The site on holo-[acyl-carrier-protein] synthase, the bacterial enzyme that attaches phosphopantetheine to acyl carrier protein, posed a problem of mixed chemistry. Acidic and basic side chains crowded its helices and strands, with nonpolar patches scattered among them, so a binder had to bury hydrophobic surface while accommodating both kinds of charge.

Target sequence: MSKIIGVGTDIVEVGRVLKSCEKHSFLNKYYTEAERELIKRRKSCAATNFAGKEAVAKAFGTGFLNCMPEDIEILRDEKGKPYVNLSEKAEKIVKEKGITKIHISLSDTDKLAMAYAVAEGD

Starting antibody Fv: VH: EVQLVESGGGLVQPGGSLRLSCAASGFTSRFLPYNWVRQAPGKGLEWVGQIGGINQDYTTHYAESVKGRFTISRDDSKNSLYLQMNSLKTEDTAVYYCARPDIKKRGFDYWGQGTTVTVSS VL: DIVMTQTPLSLSVTPGQPASISCKSSQSLEYGEGYSFLNWVLQKPGQSPQRLIYEASNRDSGVPDRFSGSGSGTDFTLKISRVEAEDVGVYYCMQTLSGYTFGQGTKLEIK

Predicted complex (target, then binder):
Amino acid sequence: MSKIIGVGTDIVEVGRVLKSCEKHSFLNKYYTEAERELIKRRKSCAATNFAGKEAVAKAFGTGFLNCMPEDIEILRDEKGKPYVNLSEKAEKIVKEKGITKIHISLSDTDKLAMAYAVAEGD
Amino acid sequence: EVQLVESGGGLVQPGGSLRLSCAASGFTSRFLPYNWVRQAPGKGLEWVGQIGGINQDYTTHYAESVKGRFTISRDDSKNSLYLQMNSLKTEDTAVYYCARPDIKKRGFDYWGQGTTVTVSS
Amino acid sequence: DIVMTQTPLSLSVTPGQPASISCKSSQSLEYGEGYSFLNWVLQKPGQSPQRLIYEASNRDSGVPDRFSGSGSGTDFTLKISRVEAEDVGVYYCMQTLSGYTFGQGTKLEIK
């Protein structure tokens, strides 16, 4: 039986994130190459992914003290379901915390994006 | 530090089957996709397929040339990646590499040494 | 599928002289300004492939600065400012936008 190691949620203003994405430095700092492709296809994903990274970091229990937003990659499968990939740096954190799987749910309106993350351990 | 070591190659007749393994050591990942890439003798590199991590429910994708004949699987508890090859053809003769991408840089940061498959009658 | 086309397929270069390899994709690999889903990979004789350049122009760790990548959209170039004996091998471009596709390779030899 798995157990919950942590949970996190975040809400952000869509307009503020999209305005920040007009800067090349912000896009490079906060998003991976694959995420930037996703954002090119659907710009609202920038806001939901931003909230998702914050939610996942909160679920770790550390925030971004020991990793950066680009260490938490959020993509969509062929059915549109969000999923999380982690950098080597972020994987070290989850290994130390006993986290084996990360669940994520994203939602948005034209003004707000939110995310909910659950870190599961065995 | 990360090492990928392929094994299981050999000589097999057309229509036969073979199972390749890739053992990962050093920093391993249940979250990142793993890939198979092959190289026919005297030819260039060809991507064979990919298996996603646990957060993708281990979903697989294949090059058109191998769809329906090859199956990729992984066992994260053993840090191992597998390629089951069925209905082998002479054009499947190649060195087979396993490879792991870097999330931030996209592409293949780590490659194994390769294992040779020869399909010949 | 995205087709990757390299030219030339073979180069013979005197040590110390420059080399240039072209790669064209069948569709744009560009995302915004300065972002391209293109890698360059080198396979030295008897070795496994290794990444050389990512995102069209960024050198991987440990890659000498005589290697430079450039280009955008569908047209990309790898340049070696001064070829050395250790640079021999086969150079591949690879797209990372939709799956992965390699060019045919360019064999670099010392004359």

All structures and binding effects here were computed, so they are presumably sensible estimates but not measurements. Binder residues carry HC (heavy chain) or LC (light chain), and unprefixed residues belong to the target. Numbering is sequential along each chain.

## Trial 1: HC Q56->N

HC Q56, in CDR-H2, lay against Y83 and hydrogen-bonded to it. In the HC Q56->N variant, the predicted interaction with the target was greatly strengthened, and this became the incumbent. Asparagine kept the packing but gave up the hydrogen bond. The shorter amide may have fitted more easily beside the strand, though the contacts alone did not explain so large a gain.

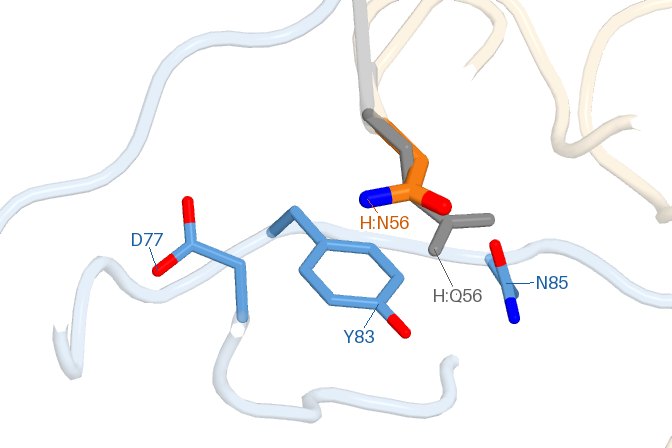
HC Q56->N near D77, Y83 and N85, with the old side chain gray, the new one orange and target residues blue. These views use one predicted model apiece and draw its polar contacts as dashes; only those that persist from model to model count as bonds in the text.

## Trial 2: HC R30->S and HC N55->I

HC R30 touched T100 and bonded to E91 through its own backbone, while HC N55 hydrogen-bonded to the backbone of V84 and I102. Bottom line on HC R30->S with HC N55->I: much poorer predicted binding. The variant could not be placed reliably on the target. Isoleucine's side chain cannot hydrogen-bond to a strand, a plausible cause, although neither replacement was tested alone.

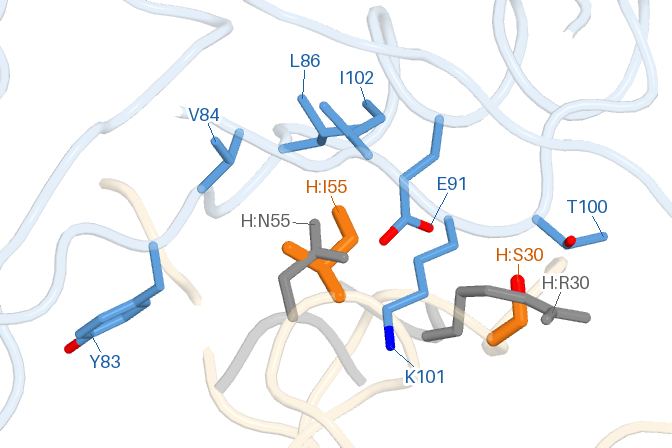
HC N55->I and HC R30->S, with V84, E91, T100 and I102.

## Trial 3: HC K104->W and LC Y35->H

HC K104, in CDR-H3, formed a salt bridge with E70, and LC Y35, in CDR-L1, rested on N28. With tryptophan and histidine in their respective places, predicted affinity sank far below the incumbent's. HC W104 spread across N28, K29, Y31, T32 and E70, and LC H35 hydrogen-bonded to N28. The added contacts apparently could not repay the loss of the charge pair, the tyrosine packing, or both.

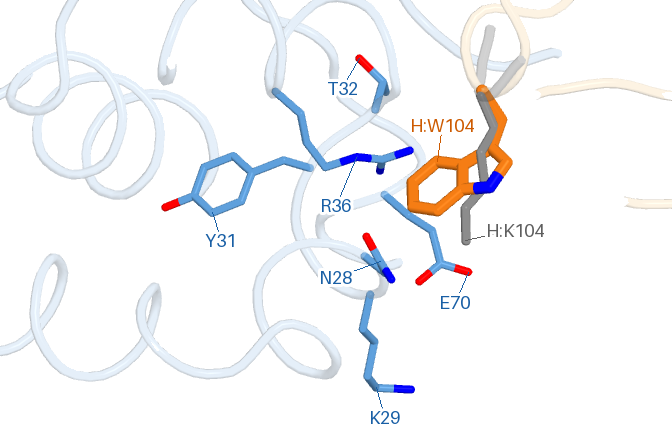
HC K104->W among target N28, K29, Y31, T32 and E70.

## Trial 4: HC S29->D and HC K105->E

HC S29 hydrogen-bonded to E91, whereas HC K105 only grazed target E33. With both made acidic, the modelled interface bound about as well as before, and the incumbent stayed. Each new carboxylate sat near the corresponding glutamate. HC R30 lost its contacts with E91 and T100, while LC E33 gained a backbone hydrogen bond to H24. Solvent may have screened the like charges.

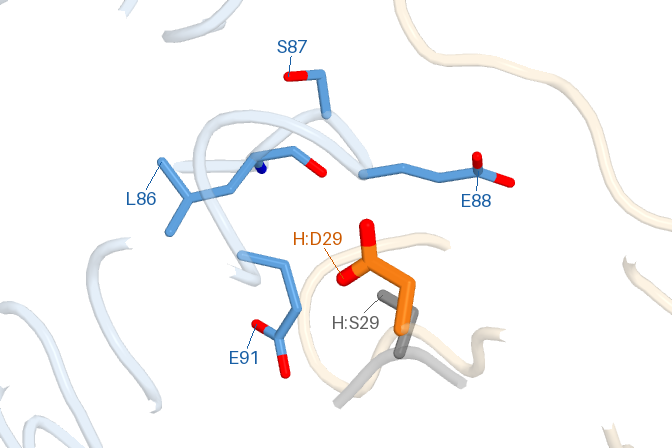
HC S29->D beside L86, S87, E88 and E91.

## Trial 5: LC E30->D

LC E30 hydrogen-bonded to K40 through its own backbone. In the LC E30->D variant, the predicted interaction was preserved, and the replacement was not adopted. The bond to K40 remained, and HC F31 gained a backbone bond with L86. Side-chain length probably mattered little to a main-chain contact.

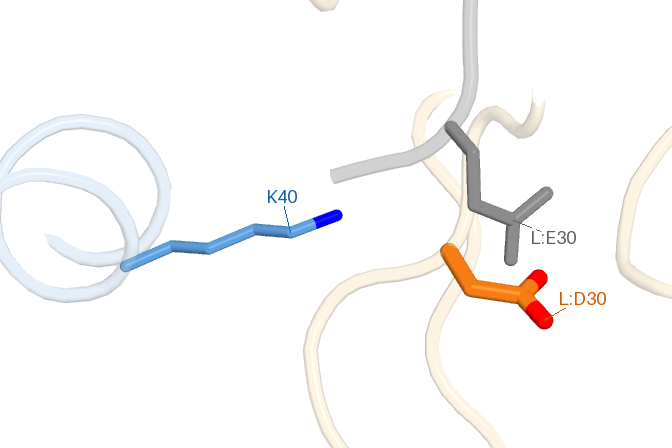
LC E30->D next to K40.

## Trial 6: HC R100->K and HC I103->P

In CDR-H3, HC R100 paired with E88, and HC I103 nestled against E73, N85, L86 and S87. The bottom line on lysine and proline here was poorer predicted binding. HC K100 kept the salt bridge, but HC P103 no longer reached N85 or L86, and HC R106 lost its backbone bond to target E33. Proline may have reduced packing and strained the loop, though lysine could have contributed.

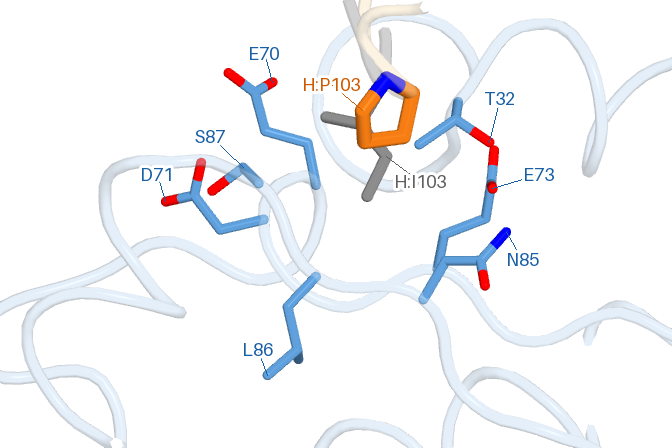
HC I103->P with E73, N85, L86 and S87.

## Trial 7: HC F31->K

The ring of HC F31, in CDR-H1, sat among L86, E91, V94 and T100. The HC F31->K variant's expected affinity fell far below the incumbent's, and no dependable binding geometry emerged. This largely nonpolar patch probably needed a hydrophobic occupant, since burying lysine's charge is costly even with a glutamate nearby.

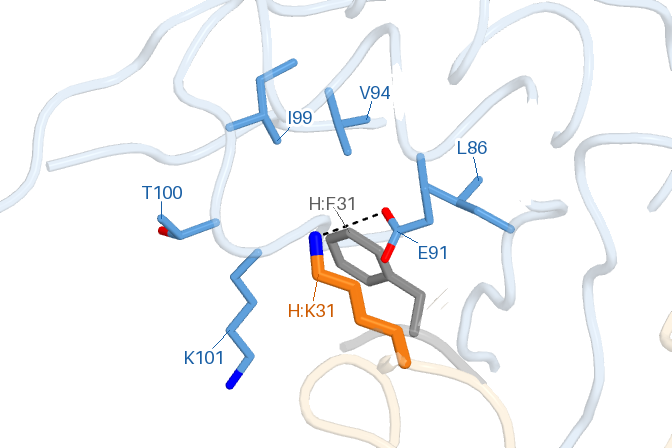
HC F31->K with L86, E91, V94 and T100.

## Trial 8: HC I54->E

HC I54, in CDR-H2, leaned on K101. For the HC I54->E variant, the modelled interface bound worse. Glutamate only brushed T100 and K101, forming no salt bridge. Isoleucine had probably been using the hydrocarbon stem of the lysine, a contact that an opposite charge did not replace.

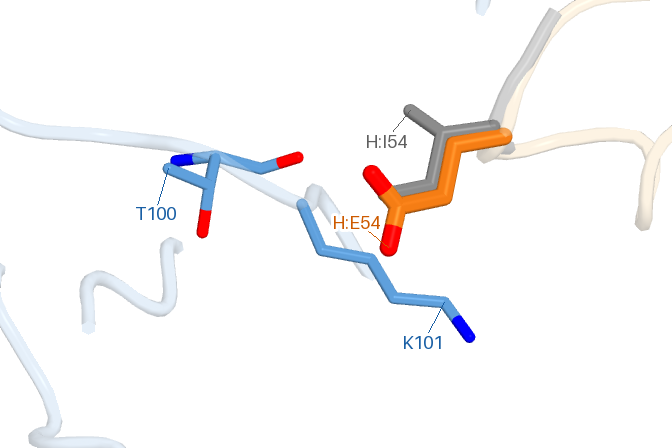
HC I54->E beside T100 and K101.

## Trial 9: HC F27->E

HC F27, in CDR-H1, lay across E88, E91 and K92. In the HC F27->E variant, the computed interaction held roughly steady, leaving the incumbent in place. Glutamate formed a salt bridge with K92 but also approached E88. The new attraction may have balanced that repulsion and the lost packing.

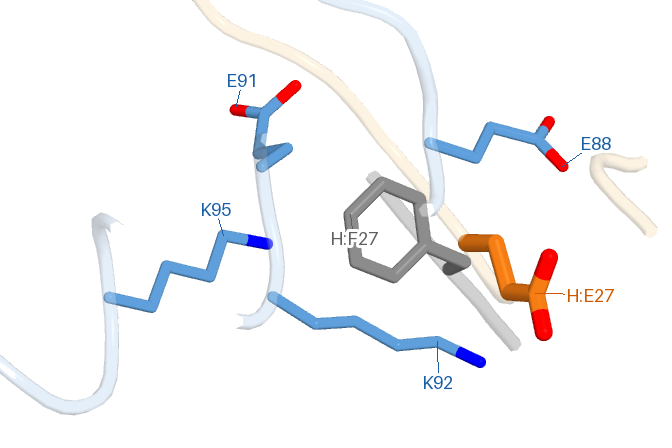
HC F27->E with E88, E91, K92 and K95.

## Trial 10: HC N56->Y

HC N56, carried from the first trial, contacted Y83. Bottom line on HC N56->Y: poorer predicted binding. Tyrosine touched D77 as well as Y83 and hydrogen-bonded to E78, so the contacts offered no clear explanation. Since glutamine had also fared worse than asparagine, the position seemed to prefer a compact residue.

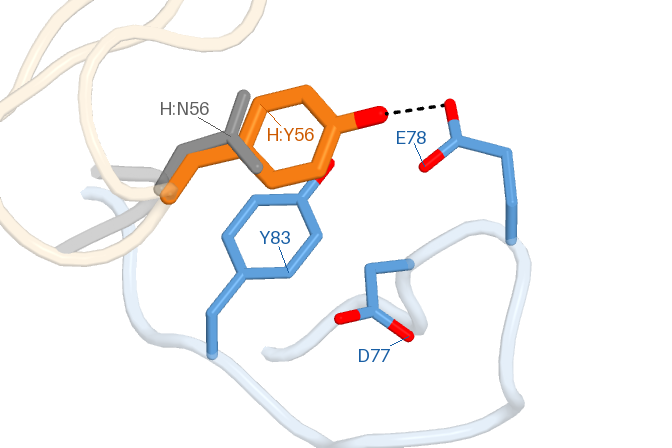
HC N56->Y near D77, E78 and Y83.

## Trial 11: LC G32->L and LC F37->S

In CDR-L1, LC G32 had no lasting target contact, and LC F37 covered target E33 and E37. With leucine and serine in their respective places, predicted affinity rose far above the incumbent's, and both were carried forward. LC L32 just reached L27, and LC S37 hydrogen-bonded to E37. A hydroxyl may have suited the acidic helix better than a phenyl ring, while replacing glycine may have steadied the loop. Their shares could not be separated.

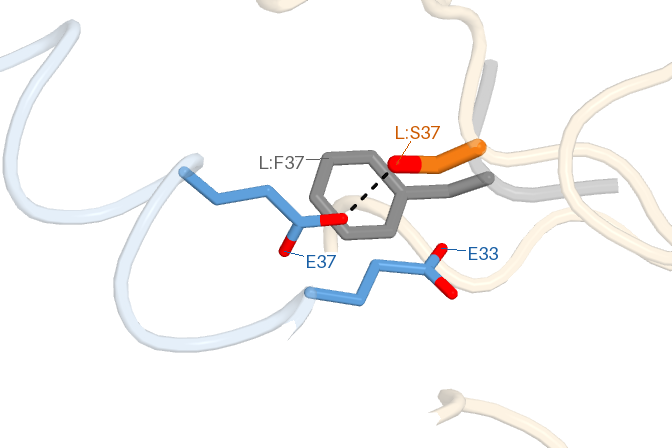
LC F37->S facing target E33 and E37.

## Trial 12: HC K105->S

HC K105 still made only glancing contact with target E33. For the HC K105->S variant, the modelled interface bound much the same, and lysine was retained. Serine was equally peripheral, although contacts appeared between LC E33 and H24, LC Y35 and R36, and LC T96 and target E33. Together with the earlier glutamate, this suggested a position indifferent to charge.

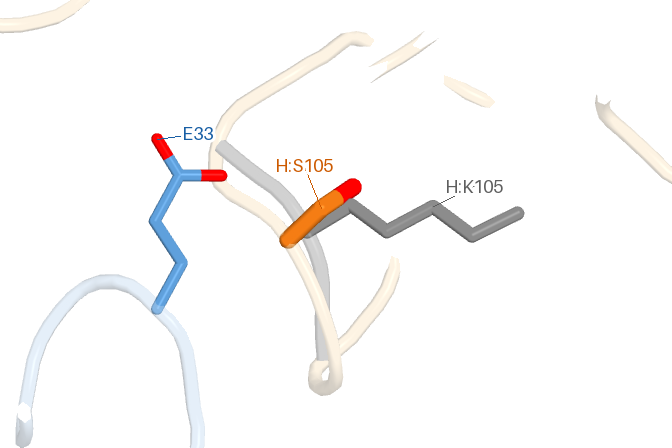
HC K105->S near target E33.

## Trial 13: HC N56->W and HC R106->Y

HC N56 rested on Y83, while HC R106 lay against target E33 and A34 and formed a salt bridge with E37. In the variant with HC N56->W and HC R106->Y, the predicted interaction was greatly weakened. Both aromatics kept the packing, and HC Y106 retained a backbone bond to target E33, but the salt bridge disappeared. That loss, excess bulk at HC position 56, or both could have been responsible.

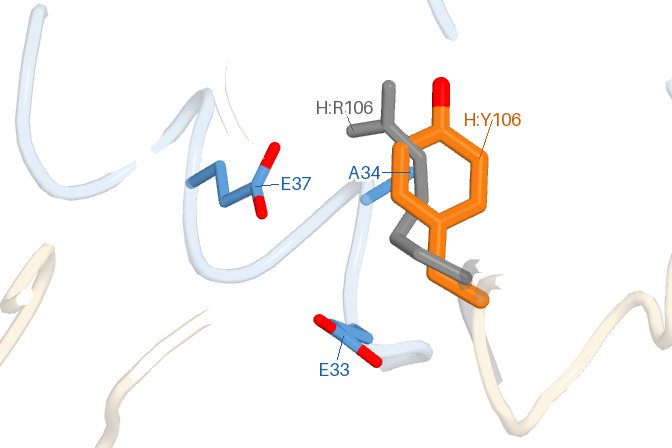
HC R106->Y with target E33, A34 and E37.

## Trial 14: HC N55->L and LC Y35->Q

HC N55 bridged the backbone of V84 and I102, and LC Y35 touched H24 and hydrogen-bonded to N28. The bottom line on leucine and glutamine here was much poorer predicted binding. The complex was too uncertain to assign new contacts. A second aliphatic residue at HC position 55 again pointed to a need for the amide, but losing the tyrosine may also have mattered.

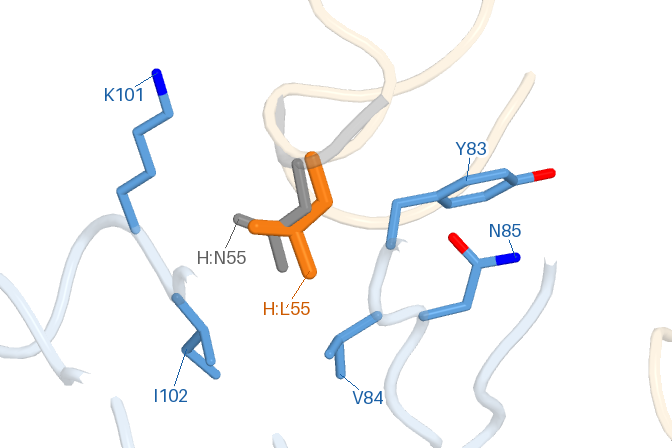
HC N55->L, laid onto the earlier design's pose, with Y83, V84, N85, K101 and I102.

## Trial 15: HC P101->R and LC L32->W

HC P101, in CDR-H3, made no consistent target contact, and LC L32 only skimmed L27. With arginine and tryptophan in their respective places, expected affinity rose above the incumbent's, and this variant took over. HC R101 formed a salt bridge with E73, while LC W32 settled against L27, R36, I39 and K40. HC F31 added contacts with E91 and K101, and HC R100 regained its pairing with E88. Charge matching, the broad indole surface, or both probably helped.

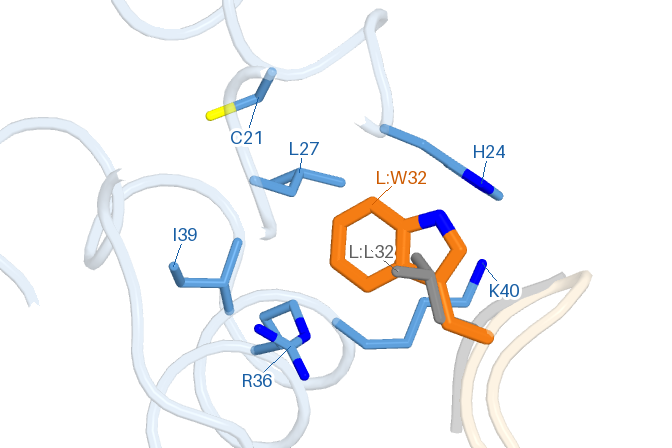
LC L32->W among L27, R36, I39 and K40.

## Trial 16: HC D57->L

HC D57, in CDR-H2, formed a salt bridge with K81. In the HC D57->L variant, the predicted interaction was essentially preserved, and the incumbent stood. Leucine found no stable partner. The ion pair had perhaps contributed little, as is common when water competes for both charges.

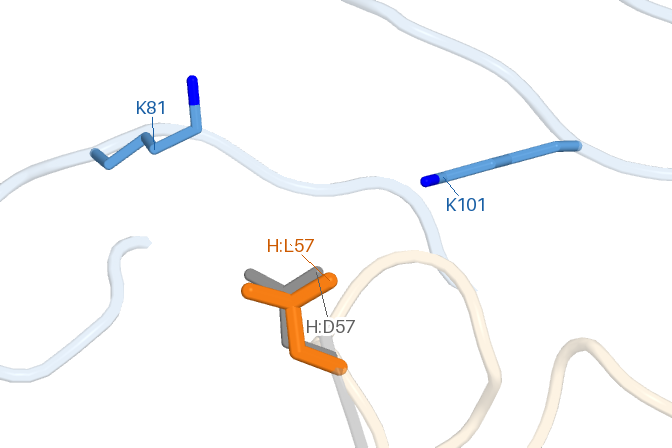
HC D57->L near K81 and K101.

## Trial 17: HC R100->N and LC E55->R

HC R100 paired with E88, and LC E55, in CDR-L2, paired with R36 while lying close to target E33. For the variant with HC R100->N and LC E55->R, the modelled interface bound far worse. HC N100 lost touch with the target, and LC R55 gained a salt bridge with target E33 but faced the positive R36. HC F31 lost its backbone bonds to L86 and E91, although HC T28 and HC I103 gained contacts. The reversal seemingly traded one repulsion for another while the E88 pairing went unreplaced, but neither effect was isolated.

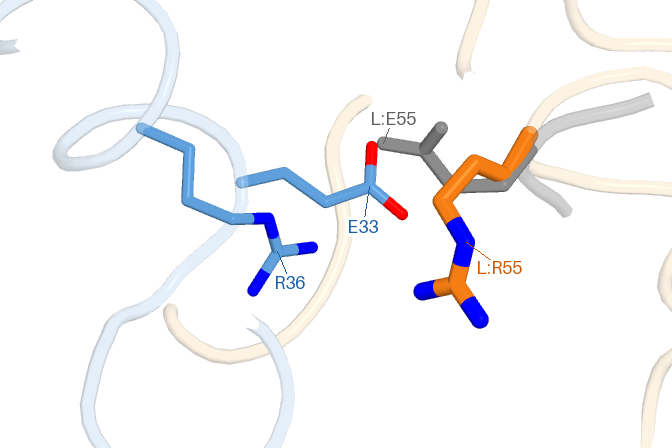
LC E55->R with target E33 and R36.

## The resulting design

The best design overall came from trial 15, with predicted binding far better than the start's and a confidently modelled interface. It carried HC Q56->N, HC P101->R, LC G32->W (by way of leucine) and LC F37->S.

Final sequence: VH: EVQLVESGGGLVQPGGSLRLSCAASGFTSRFLPYNWVRQAPGKGLEWVGQIGGINNDYTTHYAESVKGRFTISRDDSKNSLYLQMNSLKTEDTAVYYCARRDIKKRGFDYWGQGTTVTVSS VL: DIVMTQTPLSLSVTPGQPASISCKSSQSLEYWEGYSSLNWVLQKPGQSPQRLIYEASNRDSGVPDRFSGSGSGTDFTLKISRVEAEDVGVYYCMQTLSGYTFGQGTKLEIK

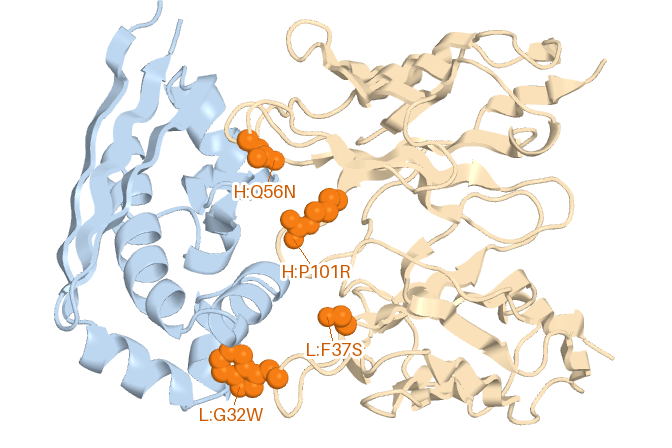
The whole final complex, with the target pale blue, the binder pale orange and side chains that differ from the start as orange spheres.

The clearest predicted preferences came from single replacements: a hydrophobic ring at HC F31 against L86 and V94, a nonpolar side chain at HC I54 along K101, and a compact amide at HC N56 beside Y83.

With less certainty, paired replacements favored an amide at HC N55 for the target's backbone and aliphatic packing at HC I103. They supported a basic CDR-H3, with HC R100, HC R101 and HC K104 meeting E88, E73 and E70, and HC R106 beside the acidic helix. In the light chain they favored broad aromatics at LC W32 and LC Y35, a small hydroxyl at LC S37, and an acid at LC E55 facing R36.

HC positions 27, 29, 57 and 105 and LC position 30 tolerated what was tried. The predictions argued against charge at HC positions 31 and 54, bulk at HC position 56 and, more tentatively, aliphatic residues at HC position 55 or aromatics in place of the CDR-H3 charges.